Substitutions in a minibinder against the leucine-responsive regulatory protein of Eubacteriales

Target, the leucine-responsive regulatory protein: MTKKEKLVDLLRQDARLSNEQLAAMLDTSADDVAAMIAELEKSGMIIGYTAIINEEEFDRNSVCAFIEVRVSPEIQCGYDDVAAVIAQYDEVSSVYLMSGGYDLAVTIKGTNLRDVAMFVTDRLAPLGGVLSTTTHFILHRYKEKDKMFLKNTDERSLVSP

Starting binder: SPDEEFARDIARRIRETLERYAKNPFIVEIRPGDVVYVKLAASEFSLILDLLSNRMIIVIENKAGIVTVRIKRLPN

This is the structural model for those sequences.
Amino acid sequence: MTKKEKLVDLLRQDARLSNEQLAAMLDTSADDVAAMIAELEKSGMIIGYTAIINEEEFDRNSVCAFIEVRVSPEIQCGYDDVAAVIAQYDEVSSVYLMSGGYDLAVTIKGTNLRDVAMFVTDRLAPLGGVLSTTTHFILHRYKEKDKMFLKNTDERSLVSP
Amino acid sequence: SPDEEFARDIARRIRETLERYAKNPFIVEIRPGDVVYVKLAASEFSLILDLLSNRMIIVIENKAGIVTVRIKRLPN
Repeated sequence: MTKKEKLVDLLRQDARLSNEQLAAMLDTSADDVAAMIAELEKSGMIIGYTAIINEEEFDRNSVCAFIEVRVSPEIQCGYDDVAAVIAQYDEVSSVYLMSGGYDLAVTIKGTNLRDVAMFVTDRLAPLGGVLSTTTHFILHRYKEKDKMFLKNTDERSLVSP
Repeated sequence: SPDEEFARDIARRIRETLERYAKNPFIVEIRPGDVVYVKLAASEFSLILDLLSNRMIIVIENKAGIVTVRIKRLPN
């Protein structure tokens, strides 16, 4: 396993590790770590950094949906063009090409059920190349991006003396 | 049962709304497992959106200008 591969694995676990901590773990200098991180970012190996938010705790009214998209087989430009159009919407948080059952897996979020359902019906389903959509609402997240969501603290229980 | 009562209530409300306002054909049924099954024109889907909530289990299919909704009670 290369030093860059080890660095990536450490950042998978905790991207808030300092260059000094990473250097100590990799038996190298902080300058070497900084250069490797800059290279990984510039090359596109590291796409970005973000906090993983427990949306149910942050905003109980928010709605997330998982959508199966079936693409017309007659689209000559294929799945990539449909996926690229879908990916441009700010409401869309992920787009995946699937190996079977349906063609694209799309996740979206919105402020309420009405907005999410209307986005799918008015914006997503009518897109050229989209044959059909099936929308499932995500009721609860247990684990995402290797992080557990099991700490479901009821805010009402926090106000009970 | 609470599932059966929920299905009857939501199906009744959806049916009443669509009977009053829909201009295109629709279907409202209760299927095995106390699942409320609705088919309607996609252009009229907004008529029933206010009857849906995140306190329900909902699946929505869009195909060929028809929306199919399956609704079930979310257990407590």

All structures and outcomes here were computed, and none was measured in an experiment.

The first mutant, F to Y at position 45 with A to Y at position 64, was predicted to bind about as tightly as the starting design, which remained the incumbent. In the binder's second helix, Y45 kept the contact with target A117 but lost that with T121, while binder L49 also reached A117. Loop position 64 only grazed target L131 with either side chain.

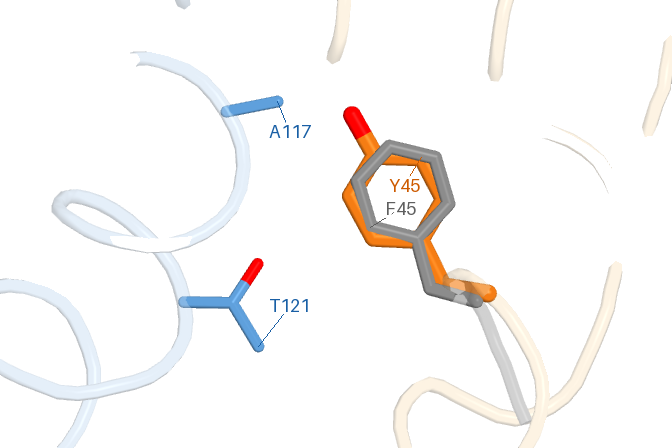
F to Y at position 45 near target A117 and T121, with the old side chain gray, the new one orange and target residues blue. Throughout, dashed lines are the polar contacts of just the one model drawn; only those that persist from model to model count as bonds in the text.

Two substitutions were made in the binder's third strand, I to W at position 58 and E to S at position 61, and the predicted outcome was a decline. W58 added target L113 to the existing contact with F137, and S61 formed a hydrogen bond to target T134. These gains did not explain the result, and neither substitution could be singled out.

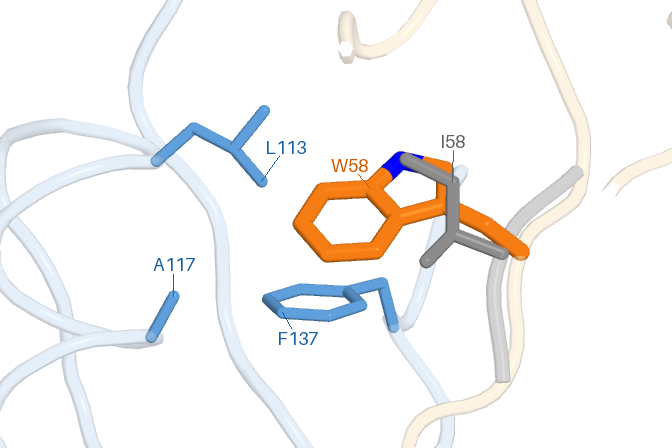
I to W at position 58 beside target L113, A117 and F137.

For S to V at position 46 with I to F at position 58, predicted affinity fell below the incumbent's. V46 lay against target M118 as serine had, and F58 touched L113 as well as F137. An aromatic ring at 58 may have fitted poorly, although valine, which is less suited to helices than to strands, could also have contributed.

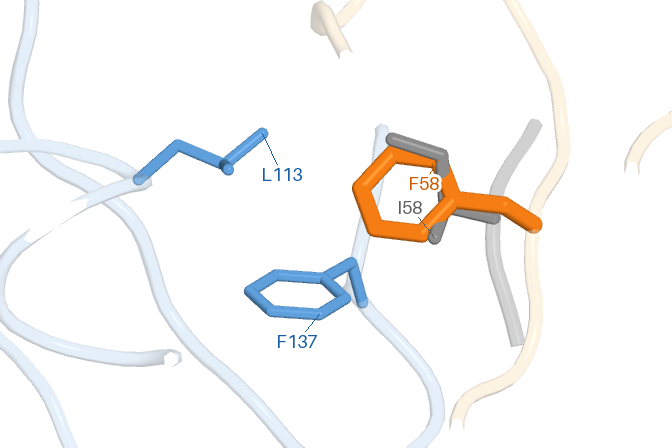
I to F at position 58 beside target L113 and F137.

When N to E at position 62 was introduced alone, modelled binding went down. This strand residue kept its backbone hydrogen bond to target T133 and its contact with A125, and now also touched and hydrogen-bonded to T121. Binder F45 lost T121, while binder L52 gained target L113. Placing a charge against this uncharged patch may have cost more than the new bond returned.

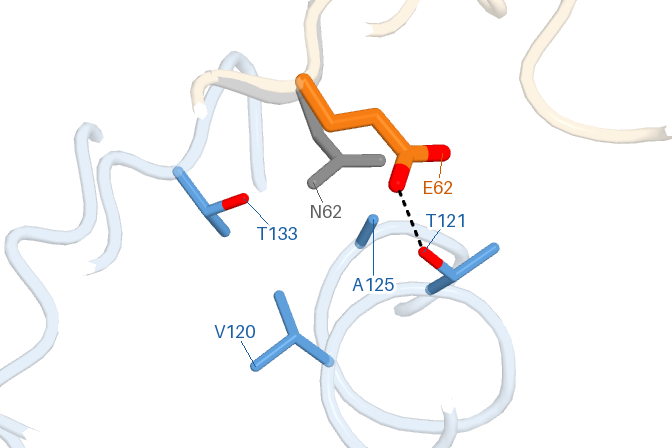
N to E at position 62 among target V120, T121, A125 and T133.

Combining D to R at position 50 with I to F at position 58 lowered predicted affinity. Binder D50 had formed a salt bridge with target R114, whereas R50, carrying the same charge as that residue, found no lasting partner. F58 again reached L113. The lost charge pair was a plausible cause, but the phenylalanine might have shared responsibility.

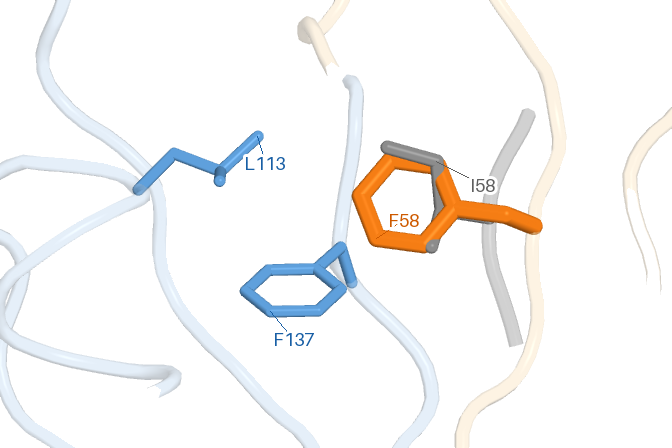
I to F at position 58 with target L113 and F137.

Assessed together, R to N at position 55 and K to E at position 63 outperformed the incumbent in predicted binding, and both were carried forward. Loop position 55 had no persistent target contact before or after. E63 rested against target S132 as lysine had, and binder E61 settled against T134. Both substitutions made the binder more negative, but their contributions could not be separated in this mutant.

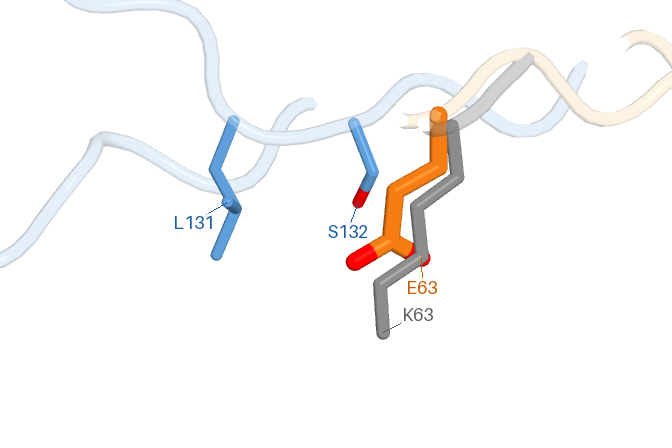
K to E at position 63 near target L131 and S132.

The reversion E to K at position 63, with N55 retained, probably left the binder holding the target less tightly. K63 still touched target S132, and binder L52 gained L113, so the contacts did not account for the decline. The comparison nevertheless isolated a preference for glutamate over lysine, possibly electrostatic, and E63 was kept.

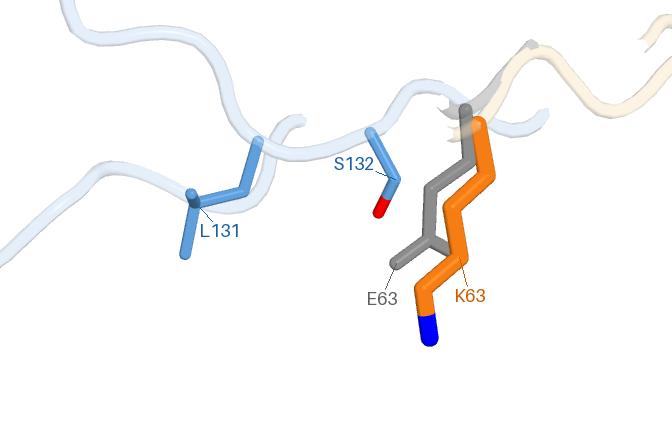
E to K at position 63 near target L131 and S132.

The next mutant carried F to Y at position 45 and N to D at position 62, and the computed outcome was weaker binding. Y45 touched target A117 and T121, D62 preserved the asparagine's contacts with A125 and T133, and binder L49 gained A117. Because Y45 had been tolerated in an earlier pair, the new charge at 62 was the likelier cause.

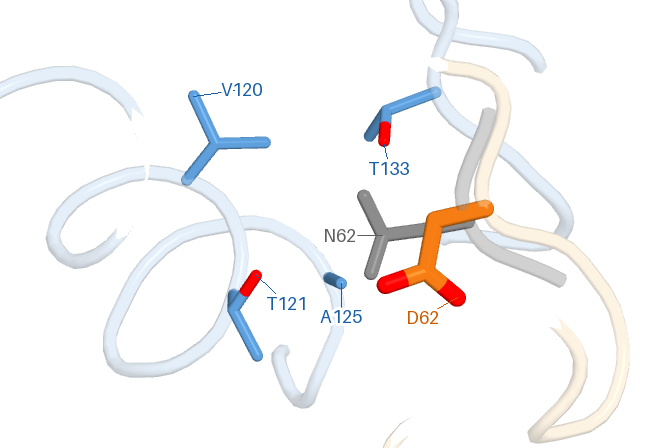
N to D at position 62 among target V120, T121, A125 and T133.

For L to I at position 49 with N to E at position 62, predicted affinity showed no real departure from the incumbent, which was retained. In the second helix, I49 added target A117 to the leucine's contacts with R114 and M118, while E62 again hydrogen-bonded to T121. Isoleucine may have offset the penalty seen earlier for E62, although the background had also changed since then.

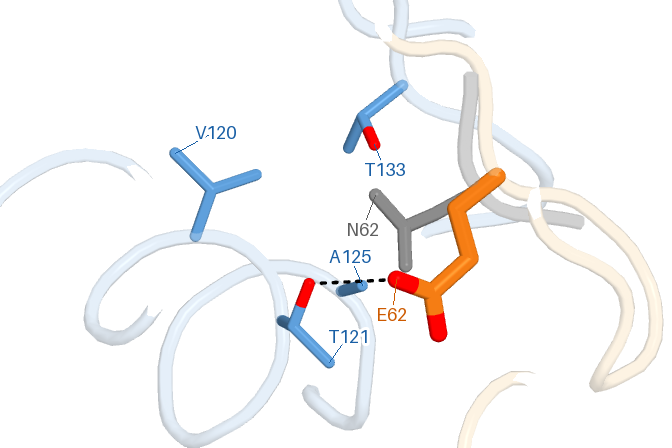
N to E at position 62 with target V120, T121, A125 and T133.

With T to I at position 68, modelled binding stayed about where it was. This position, in the binder's fourth strand, made no stable target contact with either residue, so the added hydrophobicity presumably had little to act on.

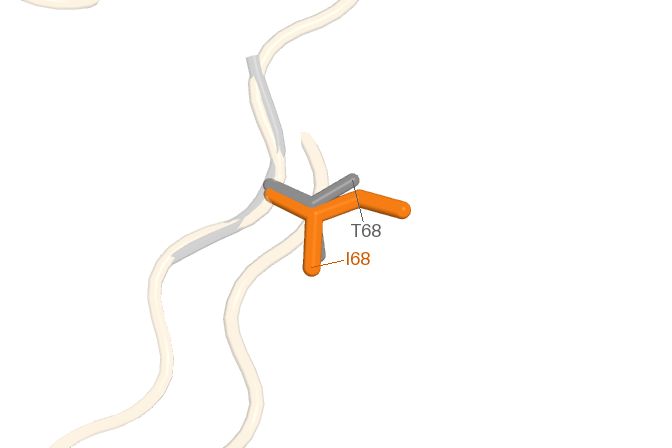
T to I at position 68, with no target residue close enough to be drawn.

Introducing V to T at position 59 and N to I at position 62 reduced predicted affinity. Binder position 59 only brushed target T134, T135 and H136 in both models. I62 kept the T133 backbone bond and spread from A125 onto V120 and T121, and binder L52 gained L113. The broader nonpolar contact thus brought no net benefit, though the more polar T59 could have been responsible.

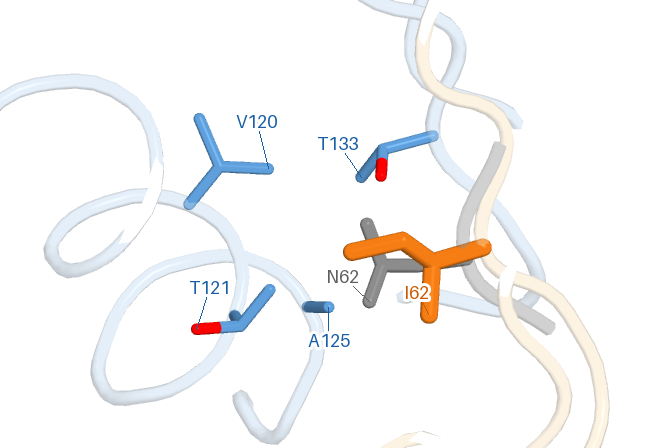
N to I at position 62 among target V120, T121, A125 and T133.

On assessment, E to D at position 61 performed like the incumbent in predicted binding and was not adopted. The shorter side chain kept both the negative charge and the contact with target T134, to which it added a hydrogen bond. Either acid appeared adequate here.

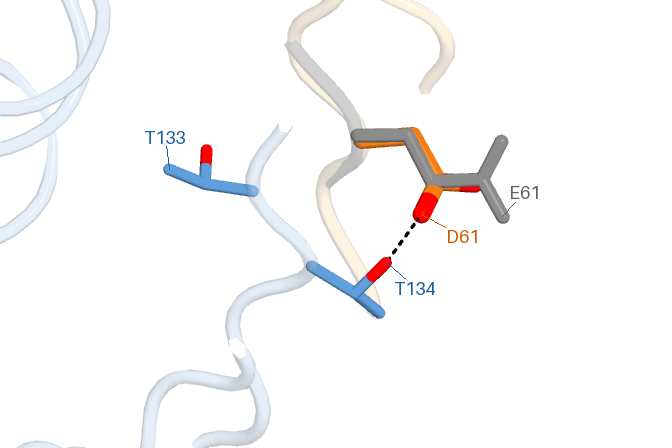
E to D at position 61 beside target T133 and T134.

Substituting F to L at position 45 was expected to tighten binding, and this mutant became the incumbent. Phenylalanine had lain against target A117 and T121, whereas leucine only skimmed T121. Elsewhere, binder S46 gained a hydrogen bond involving the backbone with target R114, L49 reached A117, and L52 met L113. Removing the ring probably let the binder's second helix sit more snugly against the target helix.

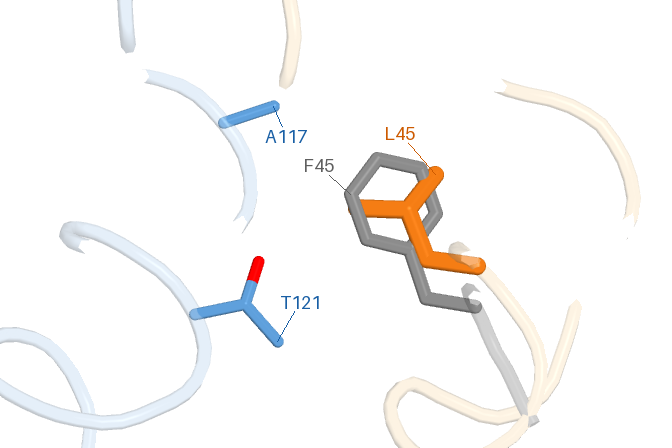
F to L at position 45 near target A117 and T121.

A single substitution followed, L to W at position 49, and the outcome was a large decline in predicted binding. W49 still touched target R114, A117 and M118, but binder S46 lost both its R114 hydrogen bond and its M118 contact, and L52 lost L113. The bulky indole most likely wedged the helices apart.

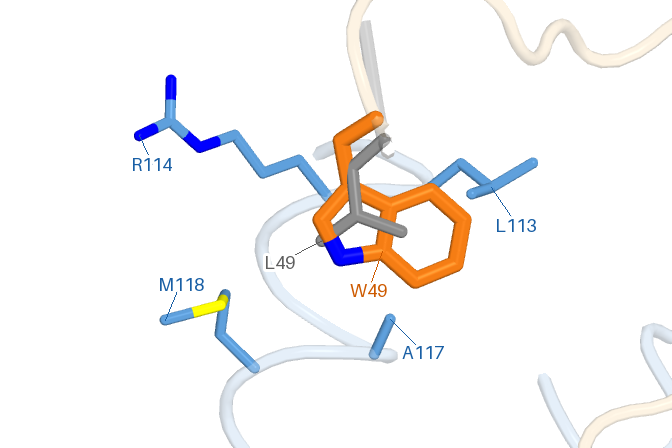
L to W at position 49 against target L113, R114, A117 and M118.

For L to Q at position 49 with N to D at position 76, predicted affinity dropped far below the incumbent's. Q49 retained target R114 and M118 but lost A117. Binder S46 lost its bond to R114 and V59 left H136, although L45 gained T121. Since terminal position 76 made no steady target contact, the likely cause was a polar amide in a site suited to an aliphatic side chain.

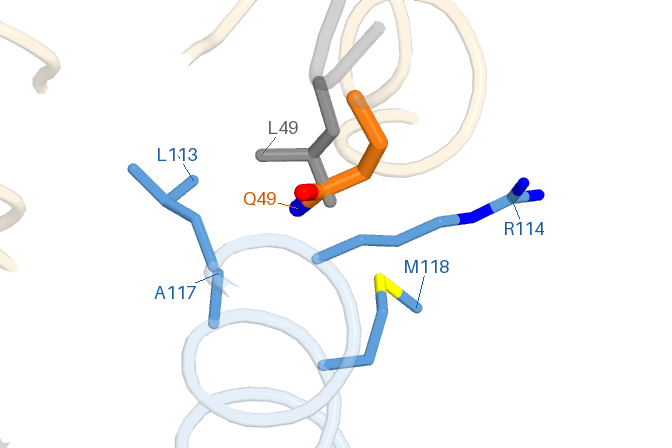
L to Q at position 49 against target L113, R114, A117 and M118.

When I to M at position 57 and I to A at position 58 were made together, computed binding weakened. Binder position 57 remained at the fringe of target L139. A58, however, scarcely reached F137 or T135, suggesting that a methyl group was too small to replace the isoleucine's packing on the F137 ring.

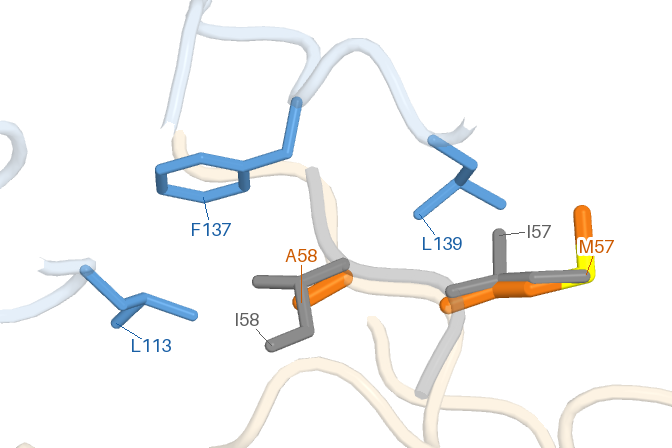
I to A at position 58 and I to M at position 57 near target L113, F137 and L139.

The substitution I to L at position 58 left predicted affinity essentially unchanged, and I58 was kept. Leucine preserved the contact with target F137, consistent with a preference for a medium-sized aliphatic residue. A salt bridge also appeared between binder E63 and target R70, offering a possible reason for the earlier advantage of glutamate.

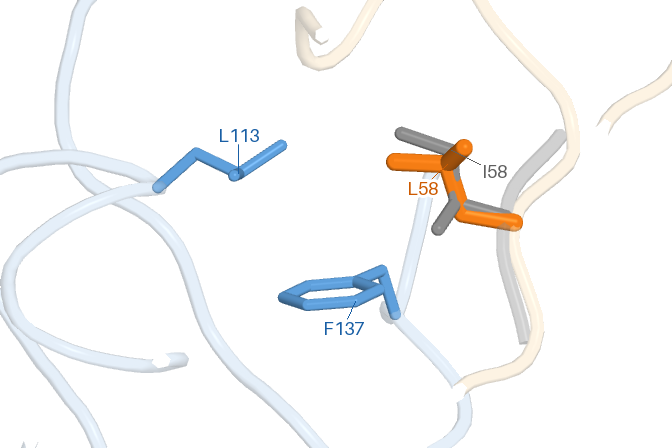
I to L at position 58 beside target L113 and F137.

Evaluated as a pair, V to L at position 59 and E to A at position 61 underperformed the incumbent in predicted binding. L59 added target T134 to its H136 contact, but A61 largely withdrew from T134. Binder N54 gained a hydrogen bond to the backbone of target R60. Losing the acid at 61, or the strand-favoring valine, may have outweighed these additions.

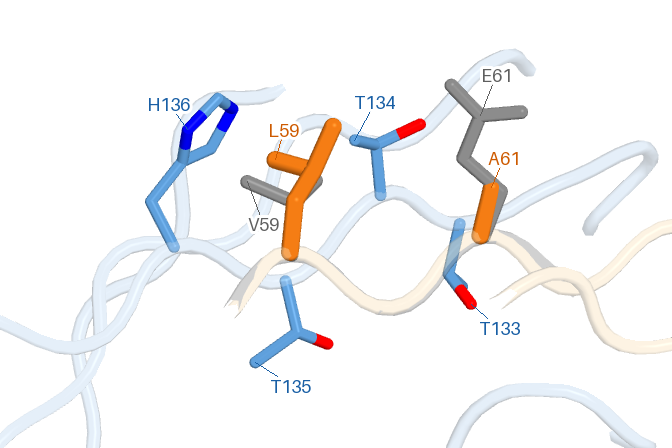
V to L at position 59 and E to A at position 61 along target T133, T134, T135 and H136.

Making I to Y at position 60 and N to Q at position 62 probably loosened binding. The backbone bonds to target T135 and T133 survived, as did the contacts with F137 and A125. Y60 additionally packed against A117, V120 and T135 and hydrogen-bonded to the A117 backbone, while Q62 hydrogen-bonded to T121, which binder L45 now also touched. The richer contacts did not explain the decline, though the larger side chains may have crowded the site.

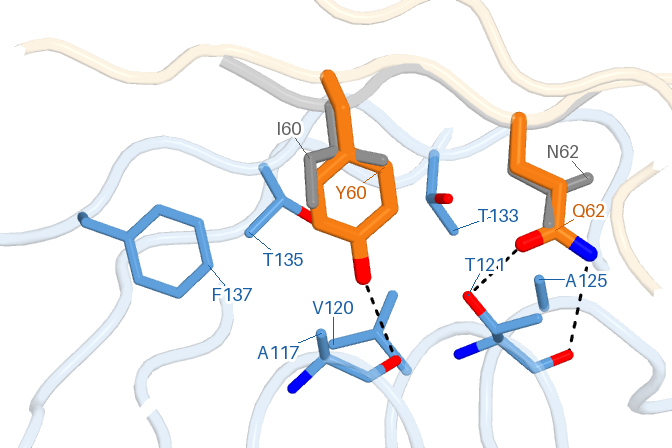
I to Y at position 60 and N to Q at position 62 among target A117, V120, T121, A125, T133, T135 and F137.

The best design carried L45, N55 and E63. It had a confidently modelled interface and was predicted to bind far better than the starting design.

Final binder: SPDEEFARDIARRIRETLERYAKNPFIVEIRPGDVVYVKLAASELSLILDLLSNNMIIVIENEAGIVTVRIKRLPN

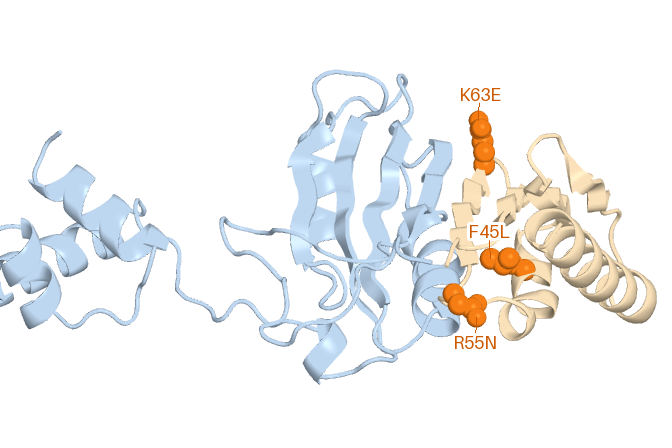
The whole final complex, with the target pale blue, the binder pale orange and side chains that differ from the start as orange spheres.

Overall, the predictions favored a binder that set one helix closely against target R114 to T121 and paired one strand with the target's strand. On the helix, they favored leucine over phenylalanine at 45 and an aliphatic residue at 49 against R114, A117 and M118, where the tryptophan and glutamine mutants fared worst. The best design also kept S46 against M118, D50 paired with R114, and the following loop residue L52 against L113.

On the strand, the backbones of binder I60 and N62 bonded to target T135 and T133. The predictions favored isoleucine or leucine at 58 against F137, an acid at 61 beside T134, and glutamate over lysine at 63. No mutant improved on V59, I60 or N62, although most of that evidence came from paired substitutions. The changes to avoid appeared to be bulky or polar residues at 49, aromatic rings or alanine at 58, a positive charge at 50 or 63, and, less consistently, an acid at 62. Extra contacts from larger side chains did not by themselves improve predicted binding.